The target was a DUF7674 domain-containing protein from Bacteroidota, or possibly one domain of it, with the sequence: MNDFEKLDIFISKIVKDKLYEMVPEYSYYENEETGIYFFMNEFTSALIDEIEQSQSNKFIDNSFEFINSLGESHNLEIVNIVKVGVLEILYTSEKLKREKIEELLSEKLKPIFRSFSKYYY

Its site was a largely helical surface, engaged by a 90-residue minibinder that began as: GSLTAKEILDAFEALLEKAGLLGDPKLAAYRAKMEALKKSPDAKGKSPKEVFSVMIETMEVIYDSKSKKIDFKFFELFDEAKAKAQEAEQ

At the site, target Phe4, Leu7, Phe10, Ile11, Ile14, Val15, Leu70 and Ile78 formed a hydrophobic patch, bordered by polar residues including Asp3, Lys6, Lys18 and the loop residues His74 and Asn75. The binder covered it with helices 3 and 4 and the loop between them. All structures and shifts in binding described here were computed from predicted complexes rather than measured.

Round 1 made Ile56→Gln + Glu76→Arg in the binder. Ile56, in helix 3, had rested against target Asp3, Lys6, Leu7 and Phe10, and Glu76, in helix 4, against target His74. The variant ranked far worse than the start. No reliable complex emerged, so contacts could not explain the result, though a polar amide may have suited Leu7 and Phe10 poorly.

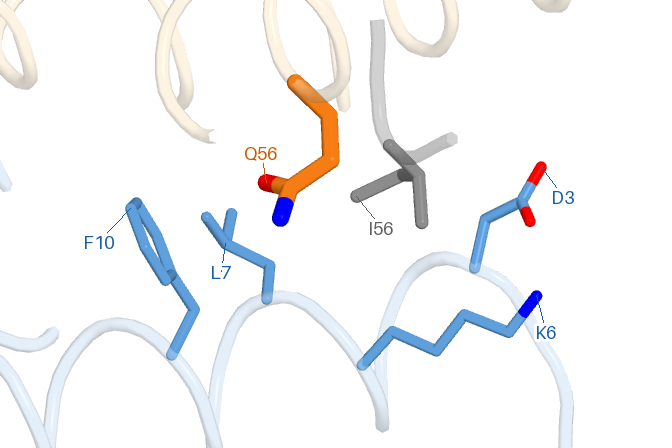
Binder Ile56→Gln, with the old side chain in gray, the new in orange, and target Asp3, Lys6, Leu7 and Phe10 in blue. Only one of the repeated predictions is pictured each time, with dashes for its possible hydrogen bonds; a bond that most other predictions lack is treated as absent in the text.

Round 2 combined Phe52→Tyr + Phe78→Val + Gln86→Tyr + Glu89→Met. Binder Phe52 had covered target Asp3, Phe4 and Leu7, Phe78 had met Leu7, and the other two had touched Phe4. Predicted affinity was much lower. The binder's placement became uncertain; an added hydroxyl and a smaller side chain might both have disturbed packing around Leu7.

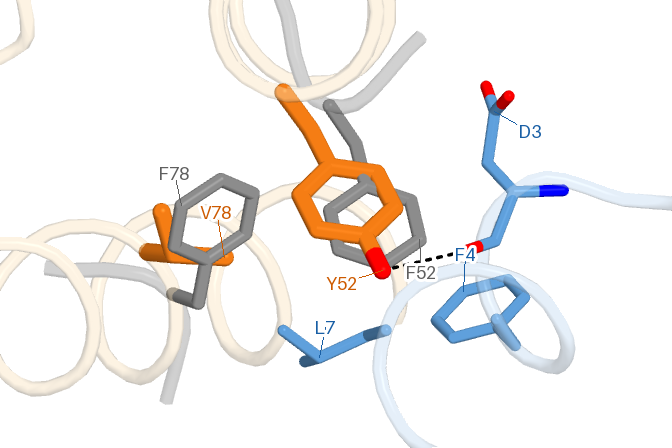
Binder Phe52→Tyr + Phe78→Val beside target Asp3, Phe4 and Leu7.

Round 3 tried Glu60→Leu + Phe78→Leu. Binder Glu60, in helix 3, had formed a salt bridge with target Lys6 and touched Phe10, while the Phe78 ring lay on target Leu7. The pair was predicted to be very damaging. Without a dependable structure, the cause remained open.

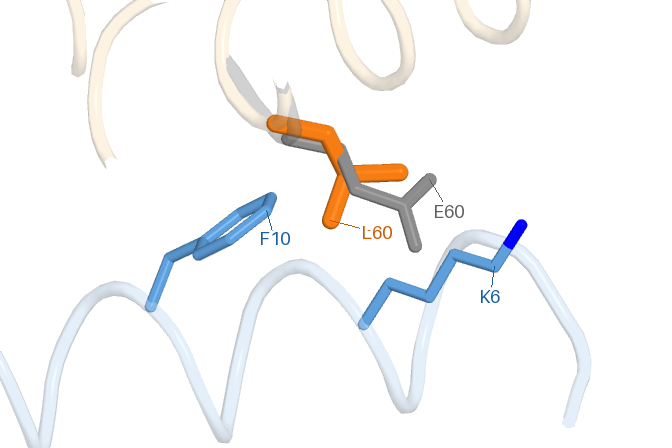
Binder Glu60→Leu beside target Lys6 and Phe10.

Round 4 introduced Ile56→Tyr + Ile70→Val + Phe72→Ala + Glu89→Ile. Binder Phe72, in helix 4, had nestled among target Ile14, Val15, Lys18, Leu70 and Ile78; Ile56, Ile70 and Glu89 had lain against target Phe10, Ile14 and Phe4, respectively. The design ranked far worse and could not be placed with confidence. Removal of the well-packed Phe72 ring was a plausible cause, though it was not tested alone.

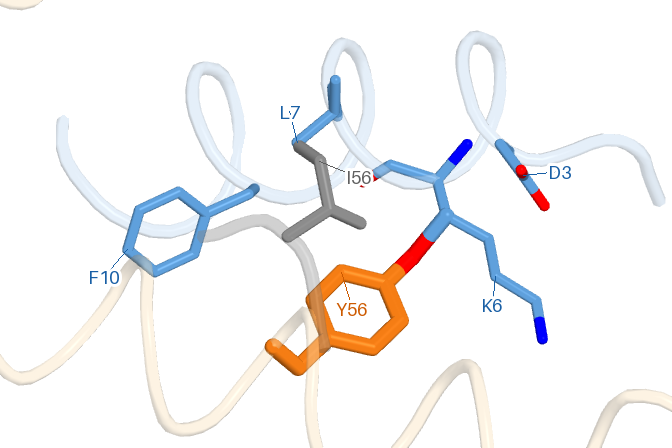
Binder Ile56→Tyr near target Asp3, Lys6, Leu7 and Phe10.

Round 5, Met59→Ile + Glu60→His, altered two binder neighbors on target Phe10, the second also paired with Lys6. The variant was predicted to bind more weakly. Ile59 still reached Phe10, but His60 made no lasting contact, suggesting that this edge of the patch was less well covered.

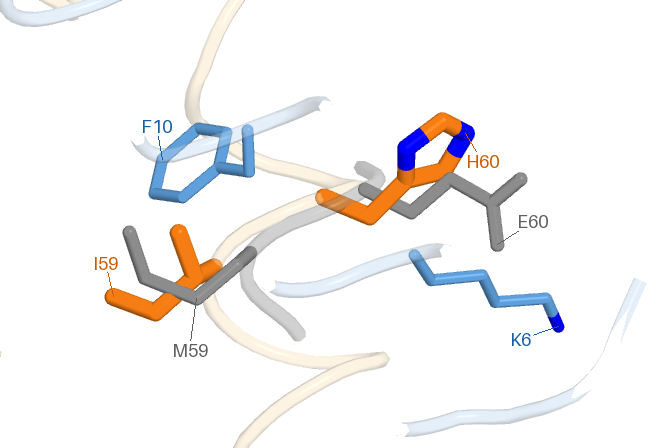
Binder Met59→Ile + Glu60→His near target Lys6 and Phe10.

Round 6 made Ile56→Thr + Tyr63→Phe + Phe72→Leu + Phe75→Leu. Binder Ile56 and Tyr63 had flanked target Phe10, Phe72 had reached Val15 and Ile78, and Phe75 had spanned Leu7, Phe10, Ile11, Ile14, Asn75 and Ile78. Predicted affinity was lower. Phe63 kept the tyrosine's contacts, and Thr56 hydrogen-bonded to target Asp3 but left Lys6 and Leu7. Leu72 lost Val15 and Ile78, and Leu75 lost Leu7 and Phe10, so the smaller side chains probably underfilled the patch.

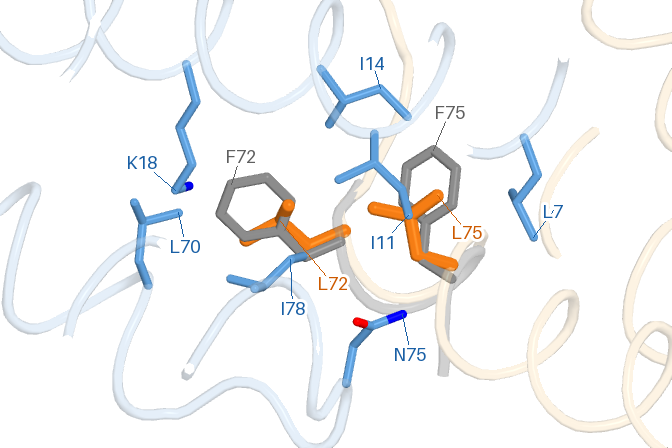
Binder Phe72→Leu + Phe75→Leu among target Leu7, Ile11, Ile14, Lys18, Leu70, Asn75 and Ile78.

Round 7 tested Ile56→Phe + Tyr63→Gln + Lys68→Arg + Lys82→Tyr. Binder Ile56 had sat by target Leu7 and Phe10, Tyr63 across Phe10, Lys13 and Ile14, and Lys82 on Phe4; Lys68 had no stable partner. The set was predicted to be strongly harmful. No trustworthy arrangement resulted, leaving loss of the Tyr63 ring as only one possible reason.

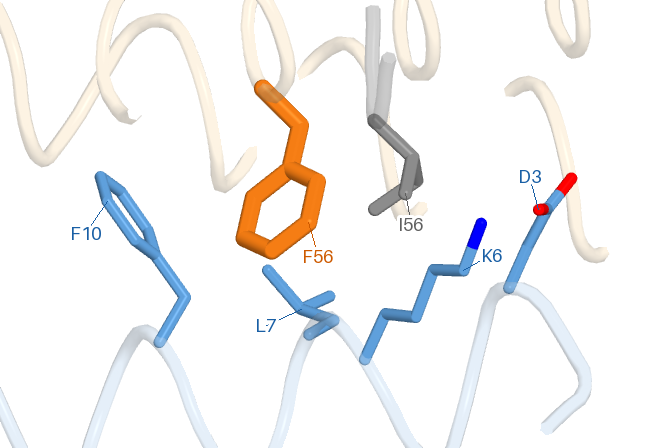
Binder Ile56→Phe with target Asp3, Lys6, Leu7 and Phe10.

Round 8 brought Ser53→Asn + Phe72→Asn + Phe75→Ile + Ala85→Gly. Binder Ser53 and Ala85 had only grazed target Asp3 and Phe4, whereas both phenylalanines had packed around target Ile14 and Ile78. The variant ranked far worse. Its binding mode was unresolved; losing both rings likely mattered, and glycine may also have loosened helix 4.

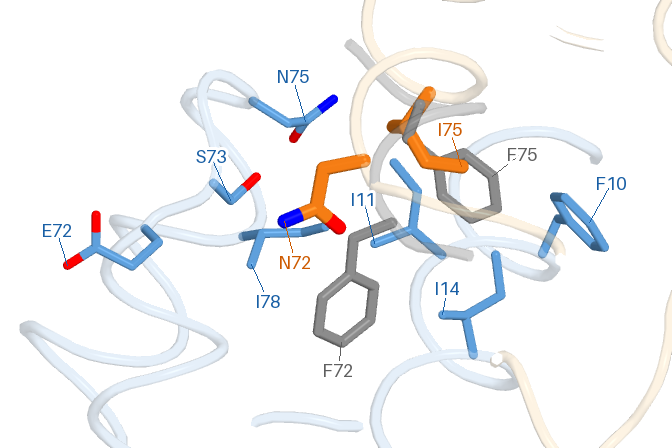
Binder Phe72→Asn + Phe75→Ile with target Phe10, Ile11, Ile14, Glu72, Ser73, Asn75 and Ile78.

Round 9, Phe52→Arg + Glu76→Ala, replaced the binder ring on target Asp3, Phe4 and Leu7 and the acid beside target His74. Binding was predicted to be much weaker. The complex was too uncertain to interpret, but a charged group would be expected to substitute poorly for a ring between hydrophobic residues.

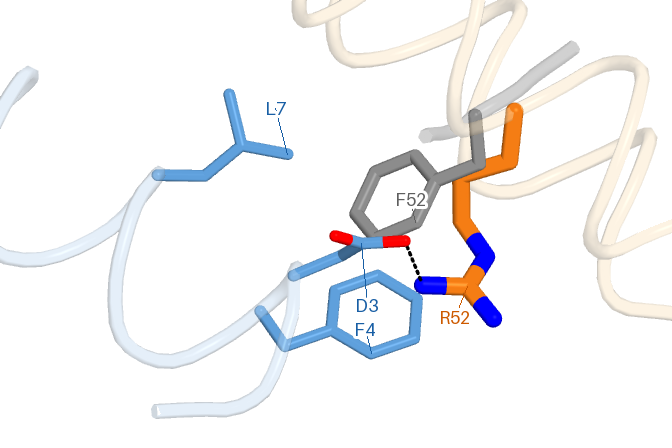
Binder Phe52→Arg beside target Asp3, Phe4 and Leu7.

Round 10 made Ile70→Ala + Glu89→Tyr. Ile70, in the binder loop, had touched target Ile14, and Glu89, at the end of helix 4, target Phe4. This design ranked far worse, leaving the start as the running best. No convincing placement was found, and neither change could be singled out.

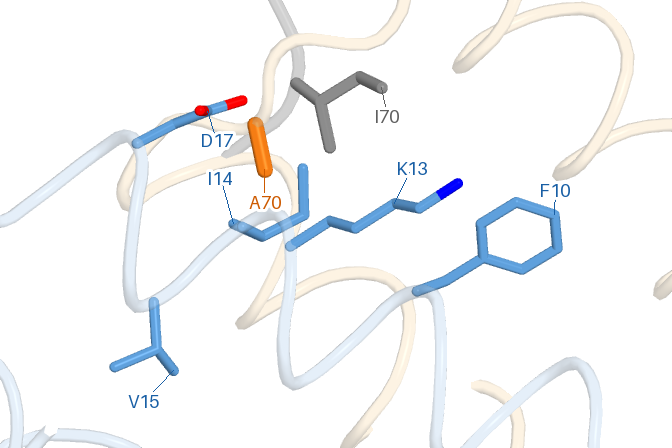
Binder Ile70→Ala, laid onto the earlier design's pose, with target Phe10, Lys13, Ile14, Val15 and Asp17.

Round 11 tried Ile56→Leu + Glu76→Asp. Binder Ile56 had contacted target Asp3, Lys6, Leu7 and Phe10, and Glu76 had leaned on His74. Predicted affinity was higher, and the variant became the running best. Leu56 packed against Lys6 and Leu7, while Asp76 hydrogen-bonded to target Ser73 and His74 and to the backbone of His74 and Asn75. Binder Phe72 left target Ile14 but gained Ser69 and a backbone hydrogen bond to Ser73, and binder Lys73 met target Glu72. The shorter acid probably fitted the target loop more closely, and the gain came despite loss of the Glu60 salt bridge.

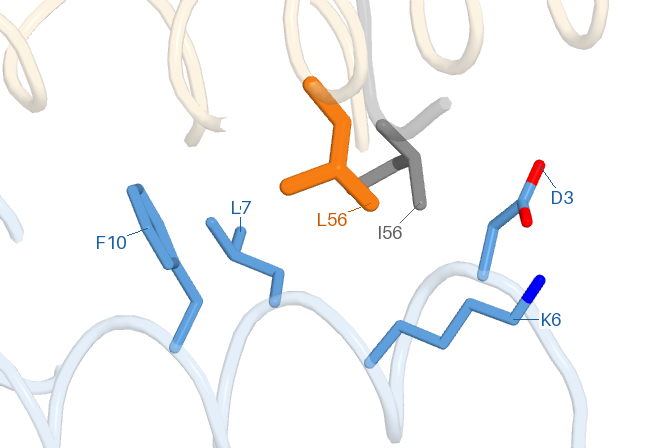
Binder Ile56→Leu near target Asp3, Lys6, Leu7 and Phe10.

Round 12 combined Ser47→Val + Glu60→Lys + Lys66→Asn + Glu80→Ile. Of these binder residues, only Glu60 had consistently touched the target, at Phe10. The set was predicted to be advantageous and was carried forward. Lys60 also lay on Phe10 and the others stayed clear, so the contacts did not explain the gain. A more positive binder may have suited this acidic target.

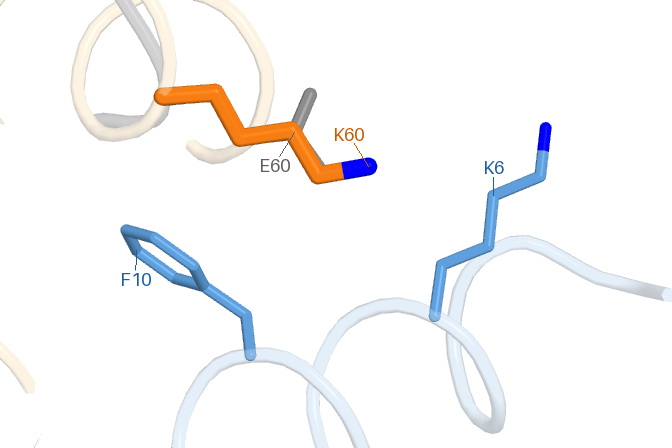
Binder Glu60→Lys with target Lys6 and Phe10.

Round 13 introduced Gly45→Ala + Lys73→Glu. Binder Gly45, in a loop, had no regular target partner, whereas Lys73, in helix 4, had rested on target Glu72. The design ranked worse than the running best. Glu73 lost that contact, plausibly through repulsion between the acids, although an effect of Ala45 was not excluded.

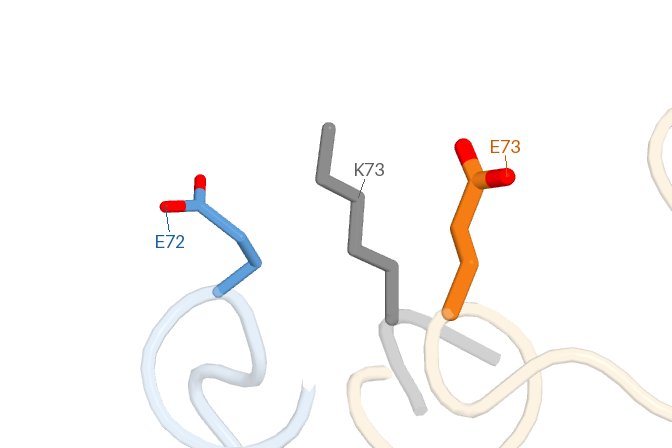
Binder Lys73→Glu beside target Glu72.

Round 14, Lys60→Asn + Lys73→Ser, replaced the binder lysines lying on target Phe10 and Glu72. Predicted affinity was far lower. Asn60 retained Phe10 and binder Ile70 regained target Ile14, but the new serine did not reach Glu72. Target Ser73 also lost its hydrogen bond with the Phe72 backbone and its packing against Asp76, suggesting that Lys73 had helped seat helix 4.

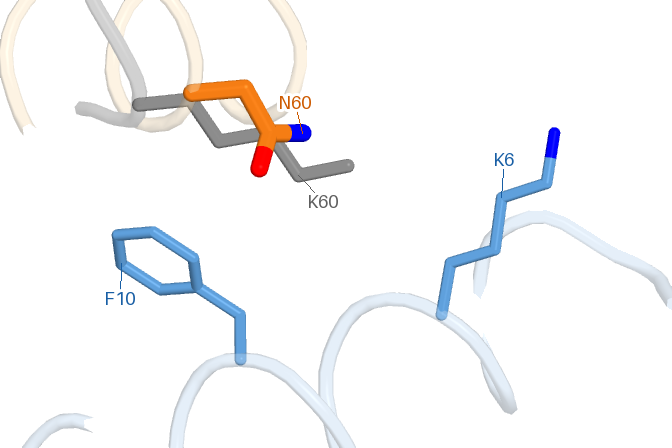
Binder Lys60→Asn near target Lys6 and Phe10.

Round 15 made Leu56→Tyr + Asp64→Gln in helix 3. Binder Leu56 by then touched target Lys6, Leu7 and Phe10, while Asp64 made no persistent contact. The variant was predicted to bind more tightly and became the running best. Tyr56 kept the same partners and Gln64 stayed free. Elsewhere, binder Tyr63 reached target Asp17, Ile70 met Ile14, and the Lys68 backbone hydrogen-bonded to Lys18, although some packing against target Phe4, Ser73 and Asn75 was lost. Either the broader ring or the removal of a negative charge could have helped.

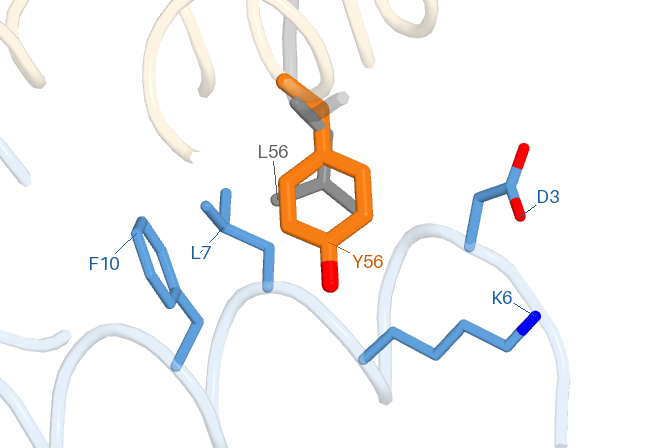
Binder Leu56→Tyr with target Asp3, Lys6, Leu7 and Phe10.

Round 16 tested Ser53→Lys + Lys68→Phe. In the running best, binder Ser53 hydrogen-bonded to target Asp3, and the Lys68 backbone to target Lys18. The pair was predicted to be harmful. Lys53 merely brushed Asp3, and Phe68 scarcely reached target Lys18 and Glu21, so the lost hydrogen bonds apparently went uncompensated.

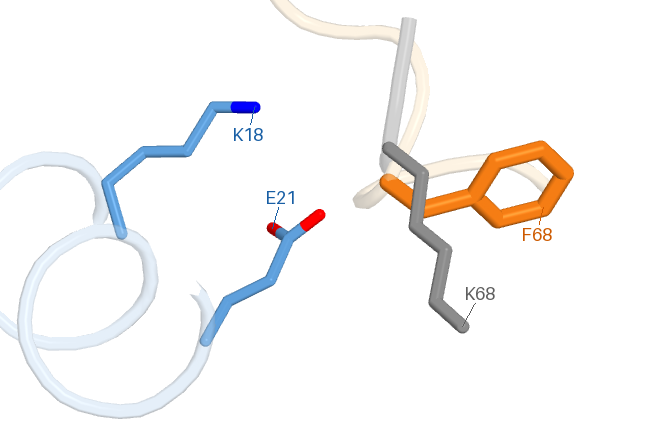
Binder Lys68→Phe beside target Lys18 and Glu21.

The best design overall came from round 15 and ranked far better than the start, with a confidently predicted interface. It carried Ser47→Val + Ile56→Tyr + Glu60→Lys + Asp64→Gln + Lys66→Asn + Glu76→Asp + Glu80→Ile, giving: GSLTAKEILDAFEALLEKAGLLGDPKLAAYRAKMEALKKSPDAKGKVPKEVFSVMYETMKVIYQSNSKKIDFKFFDLFDIAKAKAQEAEQ

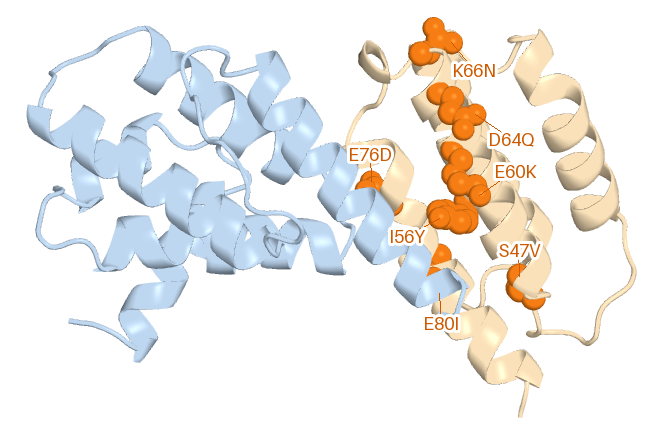
The final complex, with the target in pale blue, the binder in pale orange, and side chains differing from the start as orange spheres.

Because changes always came in groups, preferences at single positions remained inferences. The predictions favored aromatic cover of the hydrophobic patch: binder Phe52 and Phe78 at target Leu7, Tyr63 across Phe10 and Ile14, Phe75 in the center, and Phe72 by Val15 and Leu70, supported by binder Met59 and Ile70. Position 56 accepted leucine or tyrosine, so bulk there was unlikely to explain round 4 by itself.

At the rim, they favored a short acid at binder position 76 for the target's Ser73–Asn75 loop, lysines at 60 and 73 against target Phe10 and Glu72, a small hydrogen-bonding residue at 53 for target Asp3, and a loop backbone within reach of target Lys18. They disfavored designs that shrank the core rings or made them polar, set an acid opposite target Glu72, or traded rim hydrogen bonds for bulk.